# Reading a minibinder interface, one variant at a time

A phenylalanine sits in the middle of a loop on our target, a lipoprotein, with a glutamate close by on either side. That loop and the helices around it form the site for a 92-residue helical minibinder. Every structure and binding outcome here is computed rather than measured.

Target sequence: MKALAALSLTLLLTACMSNDVQKAENTLKLFHCTGIESSQMQHNSVTQYYEHSLYSSKSKAESYIEQYKNGEESFEIPLSEVVTQQYELYKSACQNLGGIPAKEPS

Starting binder: SEALRRATRRAKAILRRIIRLMRRGDEEARREIVRLFAEFMRVVRADPPEYNREEVEESVAQAREVVEEFMAHPERARELIPRLERVFFRYF

Folding the sequences together gives this model.
């Protein structure tokens, strides 16, 4: 009886985490930047900053989703908030490189 | 660069330790947080790429604000930890 109750509680918590993961994964689908003309890109500190930000924000979003799904993250802010913060960095970098970011559905 | 990646990993580890110690909030934890924050500043300021220098100082200023508020009001740890987490995710 106690084992069944503990399993039921675990399933409820997993369902809540799956909703947050789903929100985060949907946001990850927006990490696309089009229209950057690579042949005209200057290689200076400003361009390097935004290129780094573009790559790292997407990589971090992917990594934090995987770590969360594996039970390795213990931060108090929700996973969907973490991924949204990374998307704002991604979008900003895309725009500053002259690209067109995907727009968040809503 | 490899040096930037190592500094980033070290800075992340330091911030995670600070967050864990903020949850304890006792005197020993507070003393250790002071030492760890000094190390954090040293790590992130060690020869950053030019494009990263403003962000380094922004991260230090924001993290310092949270740590100082925690030292003054350790009972507010639960509301201060998310602020430090946002610095973590924003800059590292």
């Amino acid at each position: 009886m106690k084992a069944l109750a503990a399993l039921s509680l675990t399933l409820l918590l997993t369902a809540c985490m799956s909703n947050d993961v789903q929100k985060a994964e949907n946001t990850l689908k927006l990490f696309h930047c089009t229209g950057i003309e690579s042949s005209q890109m200057q290689h200076n500190s400003v361009t390097q900053y935004y290129e780094h930000s573009l790559y790292s924000s997407k990589s971090k979003a992917e990594s934090y989703i995987e770590q969360y799904k594996n039970g390795e993250e213990s931060f108090e802010i929700p996973l969907s908030e973490v991924v949204t913060q990374q998307y704002e960095l991604y979008k900003s970098a895309c725009q500053n490189l002259g690209g067109i970011p995907a727009k968040e559905p809503s | 660069s490899e040096a930037l990646r190592r500094a980033t990993r070290r800075a992340k580890a330091i911030l995670r330790r600070i967050i864990r110690l903020m949850r304890r909030g006792d005197e020993e934890a507070r003393r250790e947080i002071v030492r760890l924050f000094a190390e954090f500043m040293r790590v992130v300021r060690a020869d950053p790429p030019e494009y990263n220098r403003e962000e380094v100082e922004e991260s230090v200023a924001q993290a310092r604000e949270v740590v100082e508020e925690f030292m003054a009001h350790p009972e507010r740890a639960r509301e201060l930890i998310p602020r430090l987490e946002r610095v973590f995710f924003r800059y590292f």

Each variant makes one or two replacements in the binder and is compared with the parent, meaning the best design so far.

## 1. F89M+R90L

Problem: Suppose F89M+R90L were present. Would predicted binding be poorer?

Solution: Yes, far poorer. In the binder's fourth helix, F89 nestles among target Y64, F75, I77 and V82, while R90 rests on target L89. The variant has no reliable bound arrangement. Losing the aromatic ring, the positive charge or both could be responsible.

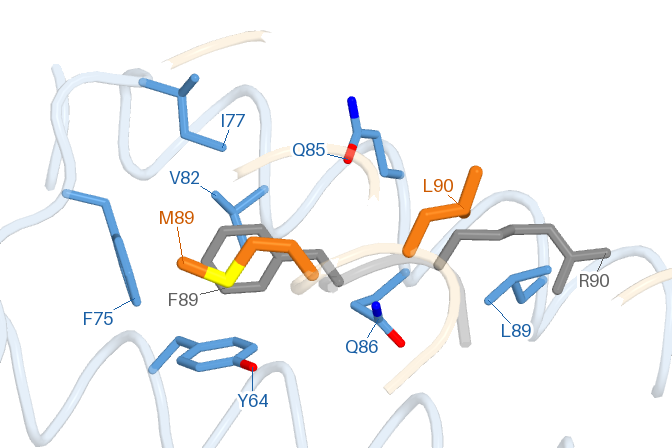
F89M+R90L near target Y64, F75, I77, V82 and L89, with old side chains in gray, new ones in orange and target residues in blue. These views use one predicted model apiece and draw its polar contacts as dashes; a bond that most other predictions lack is treated as absent in the text.

## 2. N52L

Problem: In the model, does N52L tighten or loosen the complex?

Solution: It tightens the modelled complex greatly. Binder N52, in helix 3, has no lasting contact with the target, whereas leucine lies against target Y49 and H52. A hydrophobic side chain probably suits those ring faces better than a polar amide does. Binder F89 and R90 also gain backbone hydrogen bonds with target K60. This variant becomes the parent.

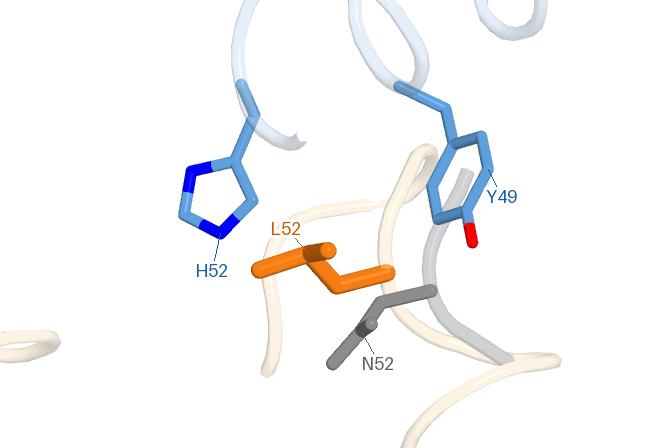
N52L beside target Y49 and H52.

## 3. E85Y

Problem: Is the E85Y variant predicted to be the better binder?

Solution: No, it is predicted to be far worse. Binder E85, in helix 4, lies against target F75 and E76 and hydrogen-bonds to the backbone of target E76 and I77. With tyrosine, the model cannot place the binder confidently. The ring may be too bulky this close to the loop.

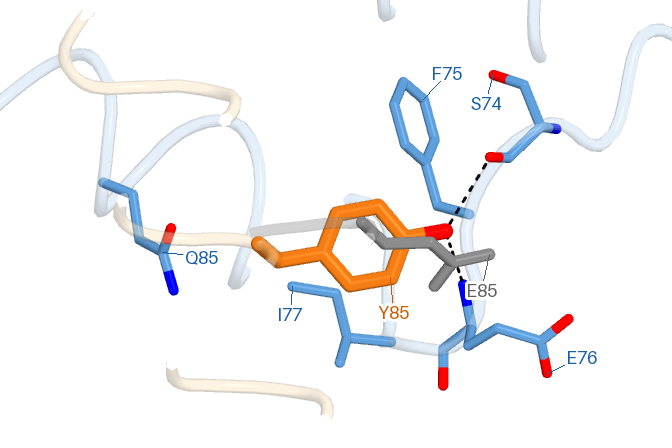
E85Y beside target S74, F75, E76 and I77.

## 4. F89H

Problem: Suppose the binder carried F89H. Would it be expected to bind more poorly?

Solution: Yes, much more poorly in the model, and no dependable docked position emerges. Histidine keeps a ring at position 89, but a smaller and more polar one, which likely makes it a poor partner for the hydrophobic cluster of target Y64, F75, I77 and V82.

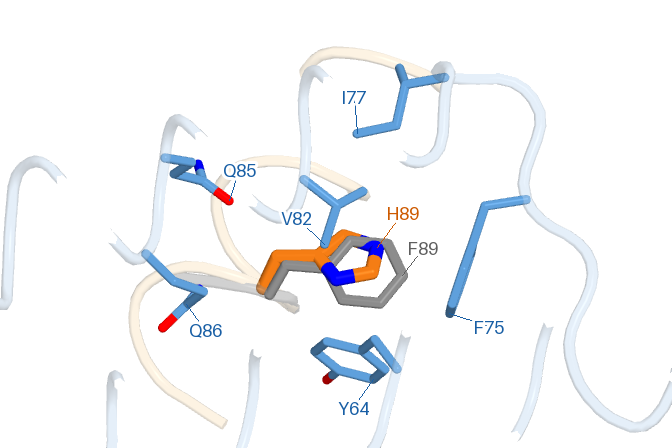
F89H among target Y64, F75, I77 and V82.

## 5. Y51L+E55Y

Problem: Does Y51L+E55Y tighten or loosen the computed complex?

Solution: It loosens the computed complex severely. In helix 3, binder Y51 spreads across target S45, Q48, Y49 and H52, and binder E55 touches and hydrogen-bonds to target Y49. The variant's placement is uncertain. Leucine may cover too little surface, or the new tyrosine may crowd the site.

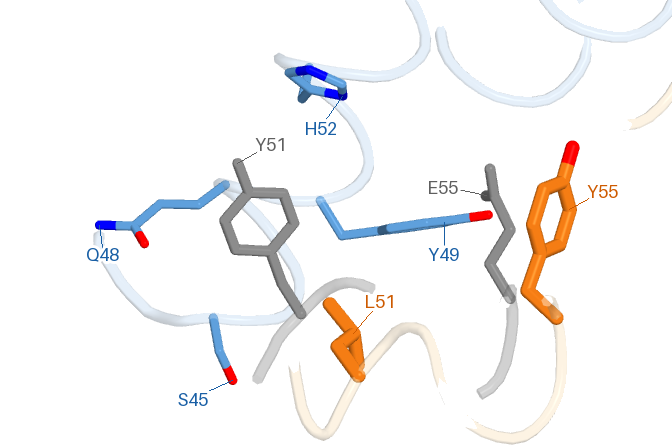
Y51L+E55Y near target S45, Q48, Y49 and H52.

## 6. R90E

Problem: Is R90E predicted to improve on the parent?

Solution: No, it is predicted to bind far worse. Binder R90 leans on target L89 and shares a backbone hydrogen bond with target K60, while glutamate yields no convincing complex. Reversing the charge may be unfavorable at a site with several acidic residues, though R90 has no salt bridge to support that explanation.

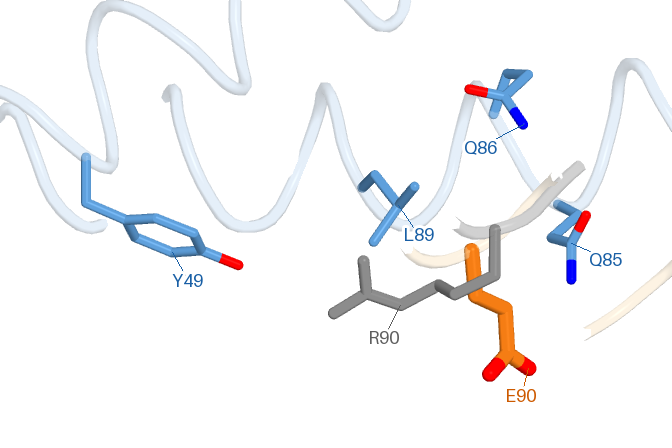
R90E laid onto the parent's pose, with target Y49, Q85, Q86 and L89.

## 7. E85D

Problem: Suppose E85D were present. Would modelled binding suffer?

Solution: Yes, modelled binding is far poorer. Aspartate, one carbon shorter, keeps the packing and backbone hydrogen bond with target E76 but loses target F75 and I77. The backbone bonds from binder F89 and R90 to target K60 also disappear. It seems to keep a negative charge beside an acidic loop with fewer contacts to pay for it.

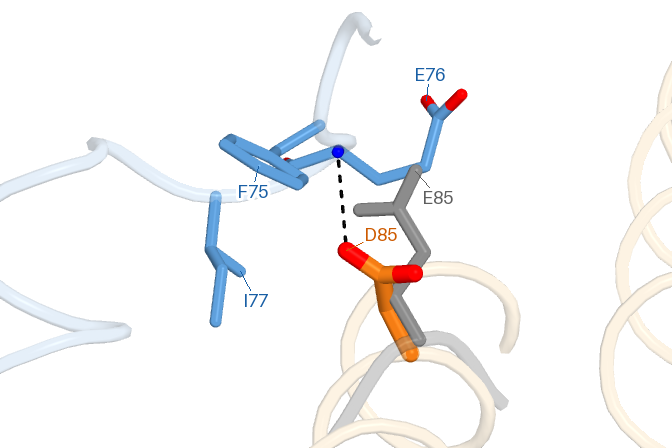
E85D beside target F75, E76 and I77.

## 8. R23V+R90T

Problem: In the model, is the complex tighter or looser with R23V+R90T?

Solution: The modelled complex is looser. Binder R23, in helix 1, forms a salt bridge with target E76 that valine cannot replace. Threonine at 90 only grazes arginine's former partners, target K60 and L89. Binder F88 gains contact with target Y64, apparently too little to compensate. Either replacement could account for the decline.

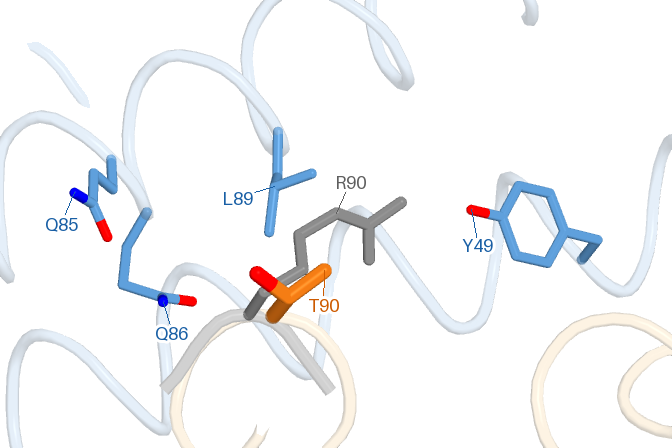
R90T near target Y49, Q85, Q86 and L89.

## 9. E55P+R86N

Problem: Is E55P+R86N predicted to make the better binder?

Solution: No, the prediction is far worse. Binder R86, in helix 4, lies on target I77, forms a salt bridge with target E81 and has a backbone hydrogen bond with target Q85. Asparagine lacks its reach and charge, while proline at 55 cannot keep the side-chain bond to target Y49 and may distort helix 3. Either could explain why the variant has no clear docked position.

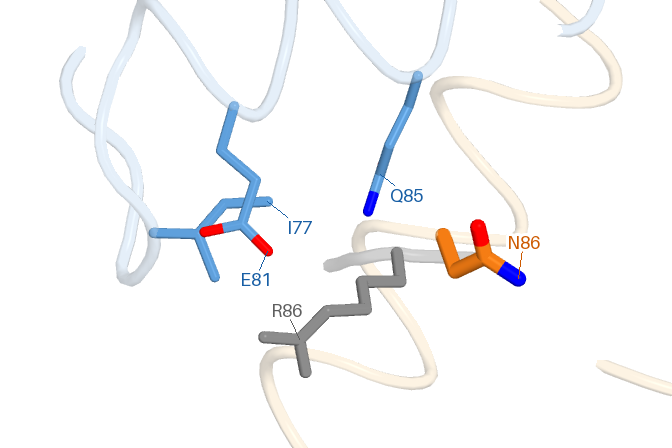
R86N near target I77, E81 and Q85.

## 10. R86F+R90Y

Problem: Suppose R86F+R90Y were introduced. Would predicted binding be poorer?

Solution: Yes, by a wide margin. Two flexible, positive side chains on helix 4 become rigid rings, and the binder can no longer be placed reliably. Losing the salt bridge to target E81 is one plausible cause, and a poor fit near target L89 is another.

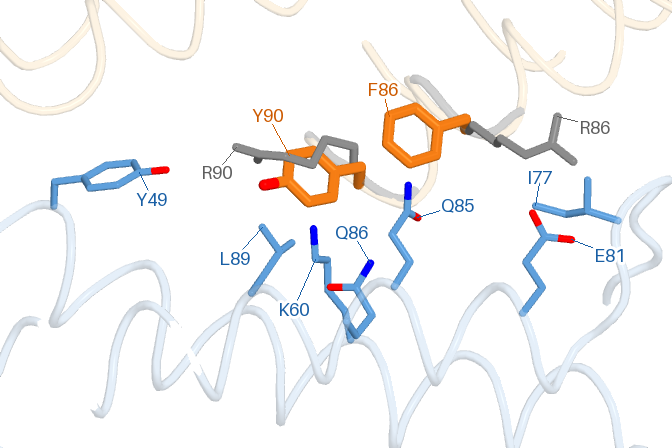
R86F+R90Y laid onto the parent's pose, with target K60, I77, E81, Q85 and L89.

## 11. R86F+F92H

Problem: Does R86F+F92H tighten or loosen the modelled complex?

Solution: It loosens the modelled complex sharply, leaving no trustworthy arrangement. Binder F92, at the end of the chain, only brushes target K60 and Y64. Suspicion therefore falls on the loss of binder R86 and its salt bridge, but R86F is not tested alone.

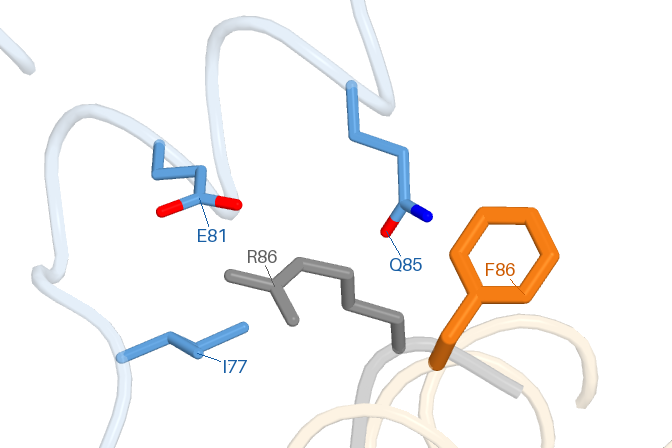
R86F laid onto the parent's pose, with target I77, E81 and Q85.

## 12. A38E+E55A

Problem: Is the A38E+E55A variant predicted to be the better binder?

Solution: Yes, it is predicted to be better. Binder position 38, in helix 2, has no lasting target contact before or after. Alanine at 55 gives up the hydrogen bond to target Y49 and hardly reaches it, and binder R90 loses its backbone bond to target K60. These contacts do not explain the gain, and neither replacement can take sole credit. Both join N52L in the new parent.

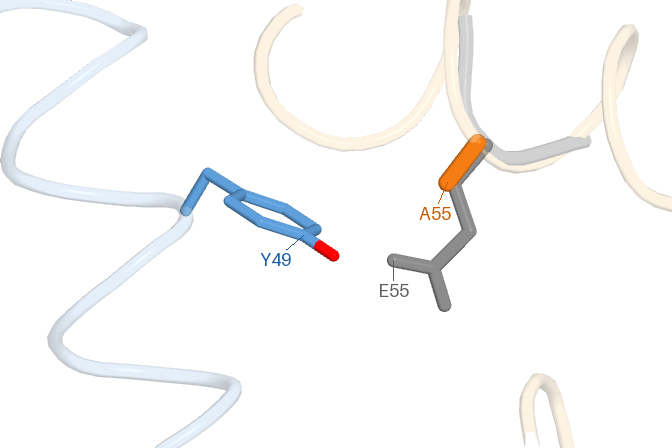
E55A beside target Y49.

## 13. E50R+R90K

Problem: Suppose E50R+R90K were present. Would the binder be expected to do worse?

Solution: No, predicted binding is about as good as before. Binder position 50, in helix 3, skims target S45 with either side chain. At 90, lysine trades arginine's packing on target L89 for light contact with target K60, Q85 and L89. Keeping the positive charge may be why this is tolerated. The parent stays as it is.

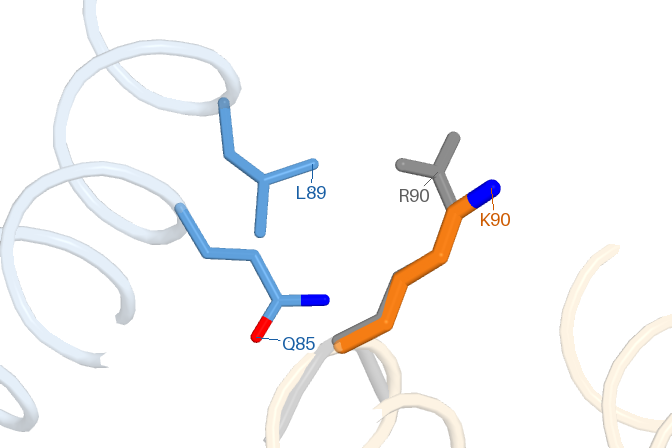
R90K near target Q85 and L89.

## 14. F89P

Problem: In the model, does F89P tighten or loosen the complex?

Solution: It loosens the modelled complex drastically, and no credible placement remains. Proline removes the ring that sits among target Y64, F75, I77 and V82. It may also disturb helix 4 just where it makes a backbone hydrogen bond with target Q86.

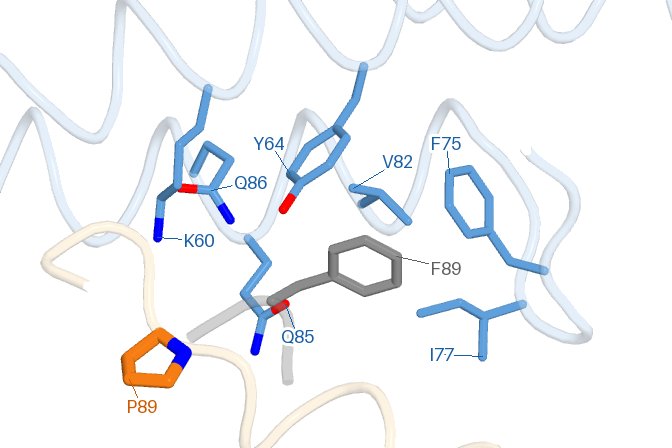
F89P laid onto the parent's pose, with target Y64, F75, I77, V82 and Q86.

## 15. E85F

Problem: Is E85F predicted to bind better than the parent?

Solution: No, it is predicted to bind far worse. Phenylalanine still touches target F75 and E76 but loses both hydrogen bonds to the loop's backbone. Binder I81 comes off target E76 while binder P82 meets target I77, suggesting that the bulky ring shifts how the helix sits.

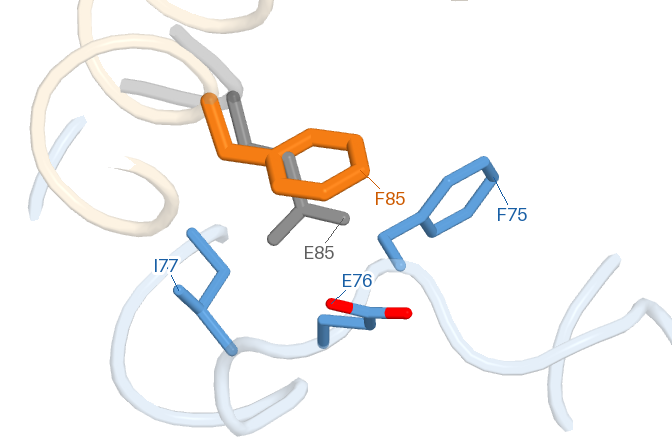
E85F beside target F75, E76 and I77.

## 16. E85A

Problem: Suppose the binder carried E85A. Would predicted binding be poorer?

Solution: No, it is predicted to be far better. Alanine also gives up both hydrogen bonds, keeping only contact with target E76, and binder F89 loses its backbone bond to target K60. However, binder R16 in helix 1 gains a salt bridge with target E76, along with packing and a backbone hydrogen bond at target S74.

A small, neutral residue plausibly lets the acidic loop engage R16, where glutamate and aspartate bring a like charge and aromatic rings bring too much bulk. E85A is carried forward into the parent.

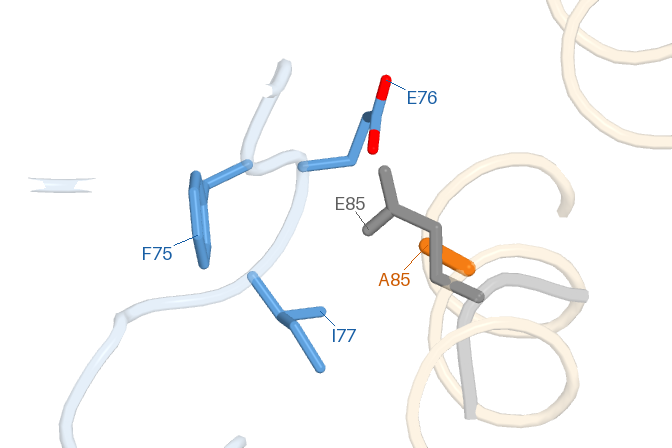
E85A beside target F75, E76 and I77.

## 17. R16F

Problem: Does R16F tighten or loosen the computed complex?

Solution: It loosens the computed complex greatly. Binder R16 forms salt bridges with target E73 and E76 and bonds to the backbone of target S74, while phenylalanine holds no steady contact. Binder I19 picks up target E76, but binder F88 and F89 lose target E73, and R90 loses its backbone bond to target Q86. The loop appears to need a positive hydrogen-bond donor here.

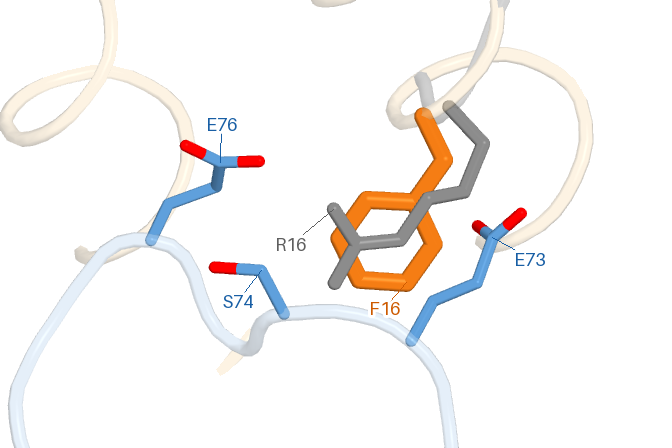
R16F near target E73, S74 and E76.

## 18. F88Y

Problem: Is the F88Y variant predicted to be the better binder?

Solution: No, it is predicted to be comparable. Binder F88, in helix 4, rests against target Y64 and E73. Tyrosine adds a hydrogen bond to E73 but loses the packing on Y64, and binder I19 gains contact with target E76. The gains and losses seem to cancel, and the parent is kept.

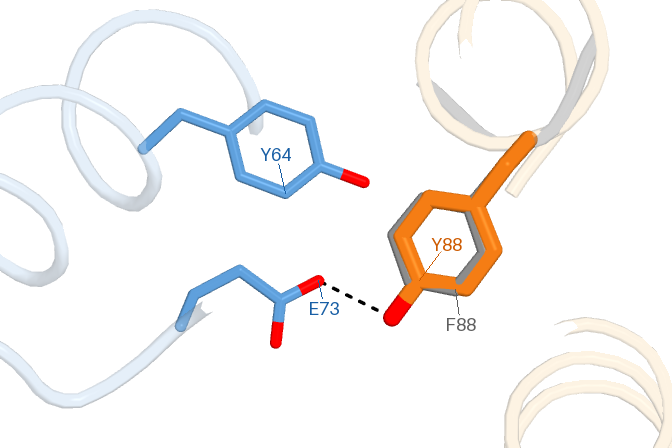
F88Y beside target Y64 and E73.

## What this target wants

The best design overall is variant 16, which carries A38E+N52L+E55A+E85A and is predicted to bind far better than the start, with a confidently modelled interface.

Final binder: SEALRRATRRAKAILRRIIRLMRRGDEEARREIVRLFEEFMRVVRADPPEYLREAVEESVAQAREVVEEFMAHPERARELIPRLARVFFRYF

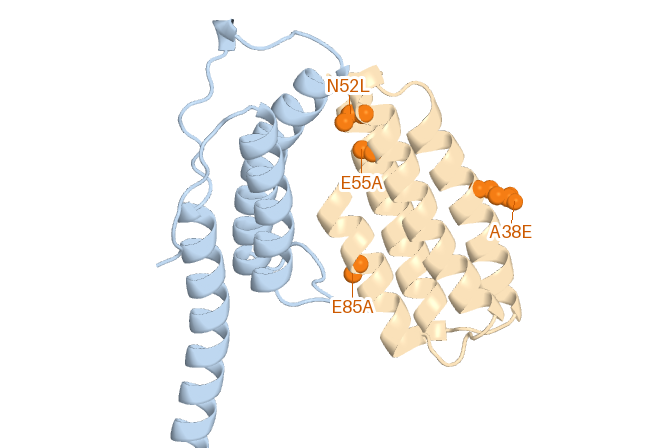
The whole final complex, with the target in pale blue, the binder in pale orange and side chains that differ from the start as orange spheres.

The predictions favor hydrophobic contact in two places. One is phenylalanine at binder position 89, set among target Y64, F75, I77 and V82, with phenylalanine or tyrosine beside it at 88. The other is leucine at binder position 52, which joins binder Y51 against target Y49 and H52. The nearby hydrogen bond from binder position 55 appears dispensable.

Around the target's acidic residues, the predictions favor positive side chains. The clearest case is binder R16, facing target E73 and E76. Binder R23 and R86 also form salt bridges, although their importance is inferred from paired replacements. Binder position 90 does best with arginine or lysine, and position 85 with a small, neutral alanine, even at the price of two hydrogen bonds.

The choices to avoid in the binder, according to the predictions, are histidine or proline at 89, aromatic or acidic residues at 85, glutamate at 90 and phenylalanine in place of R16.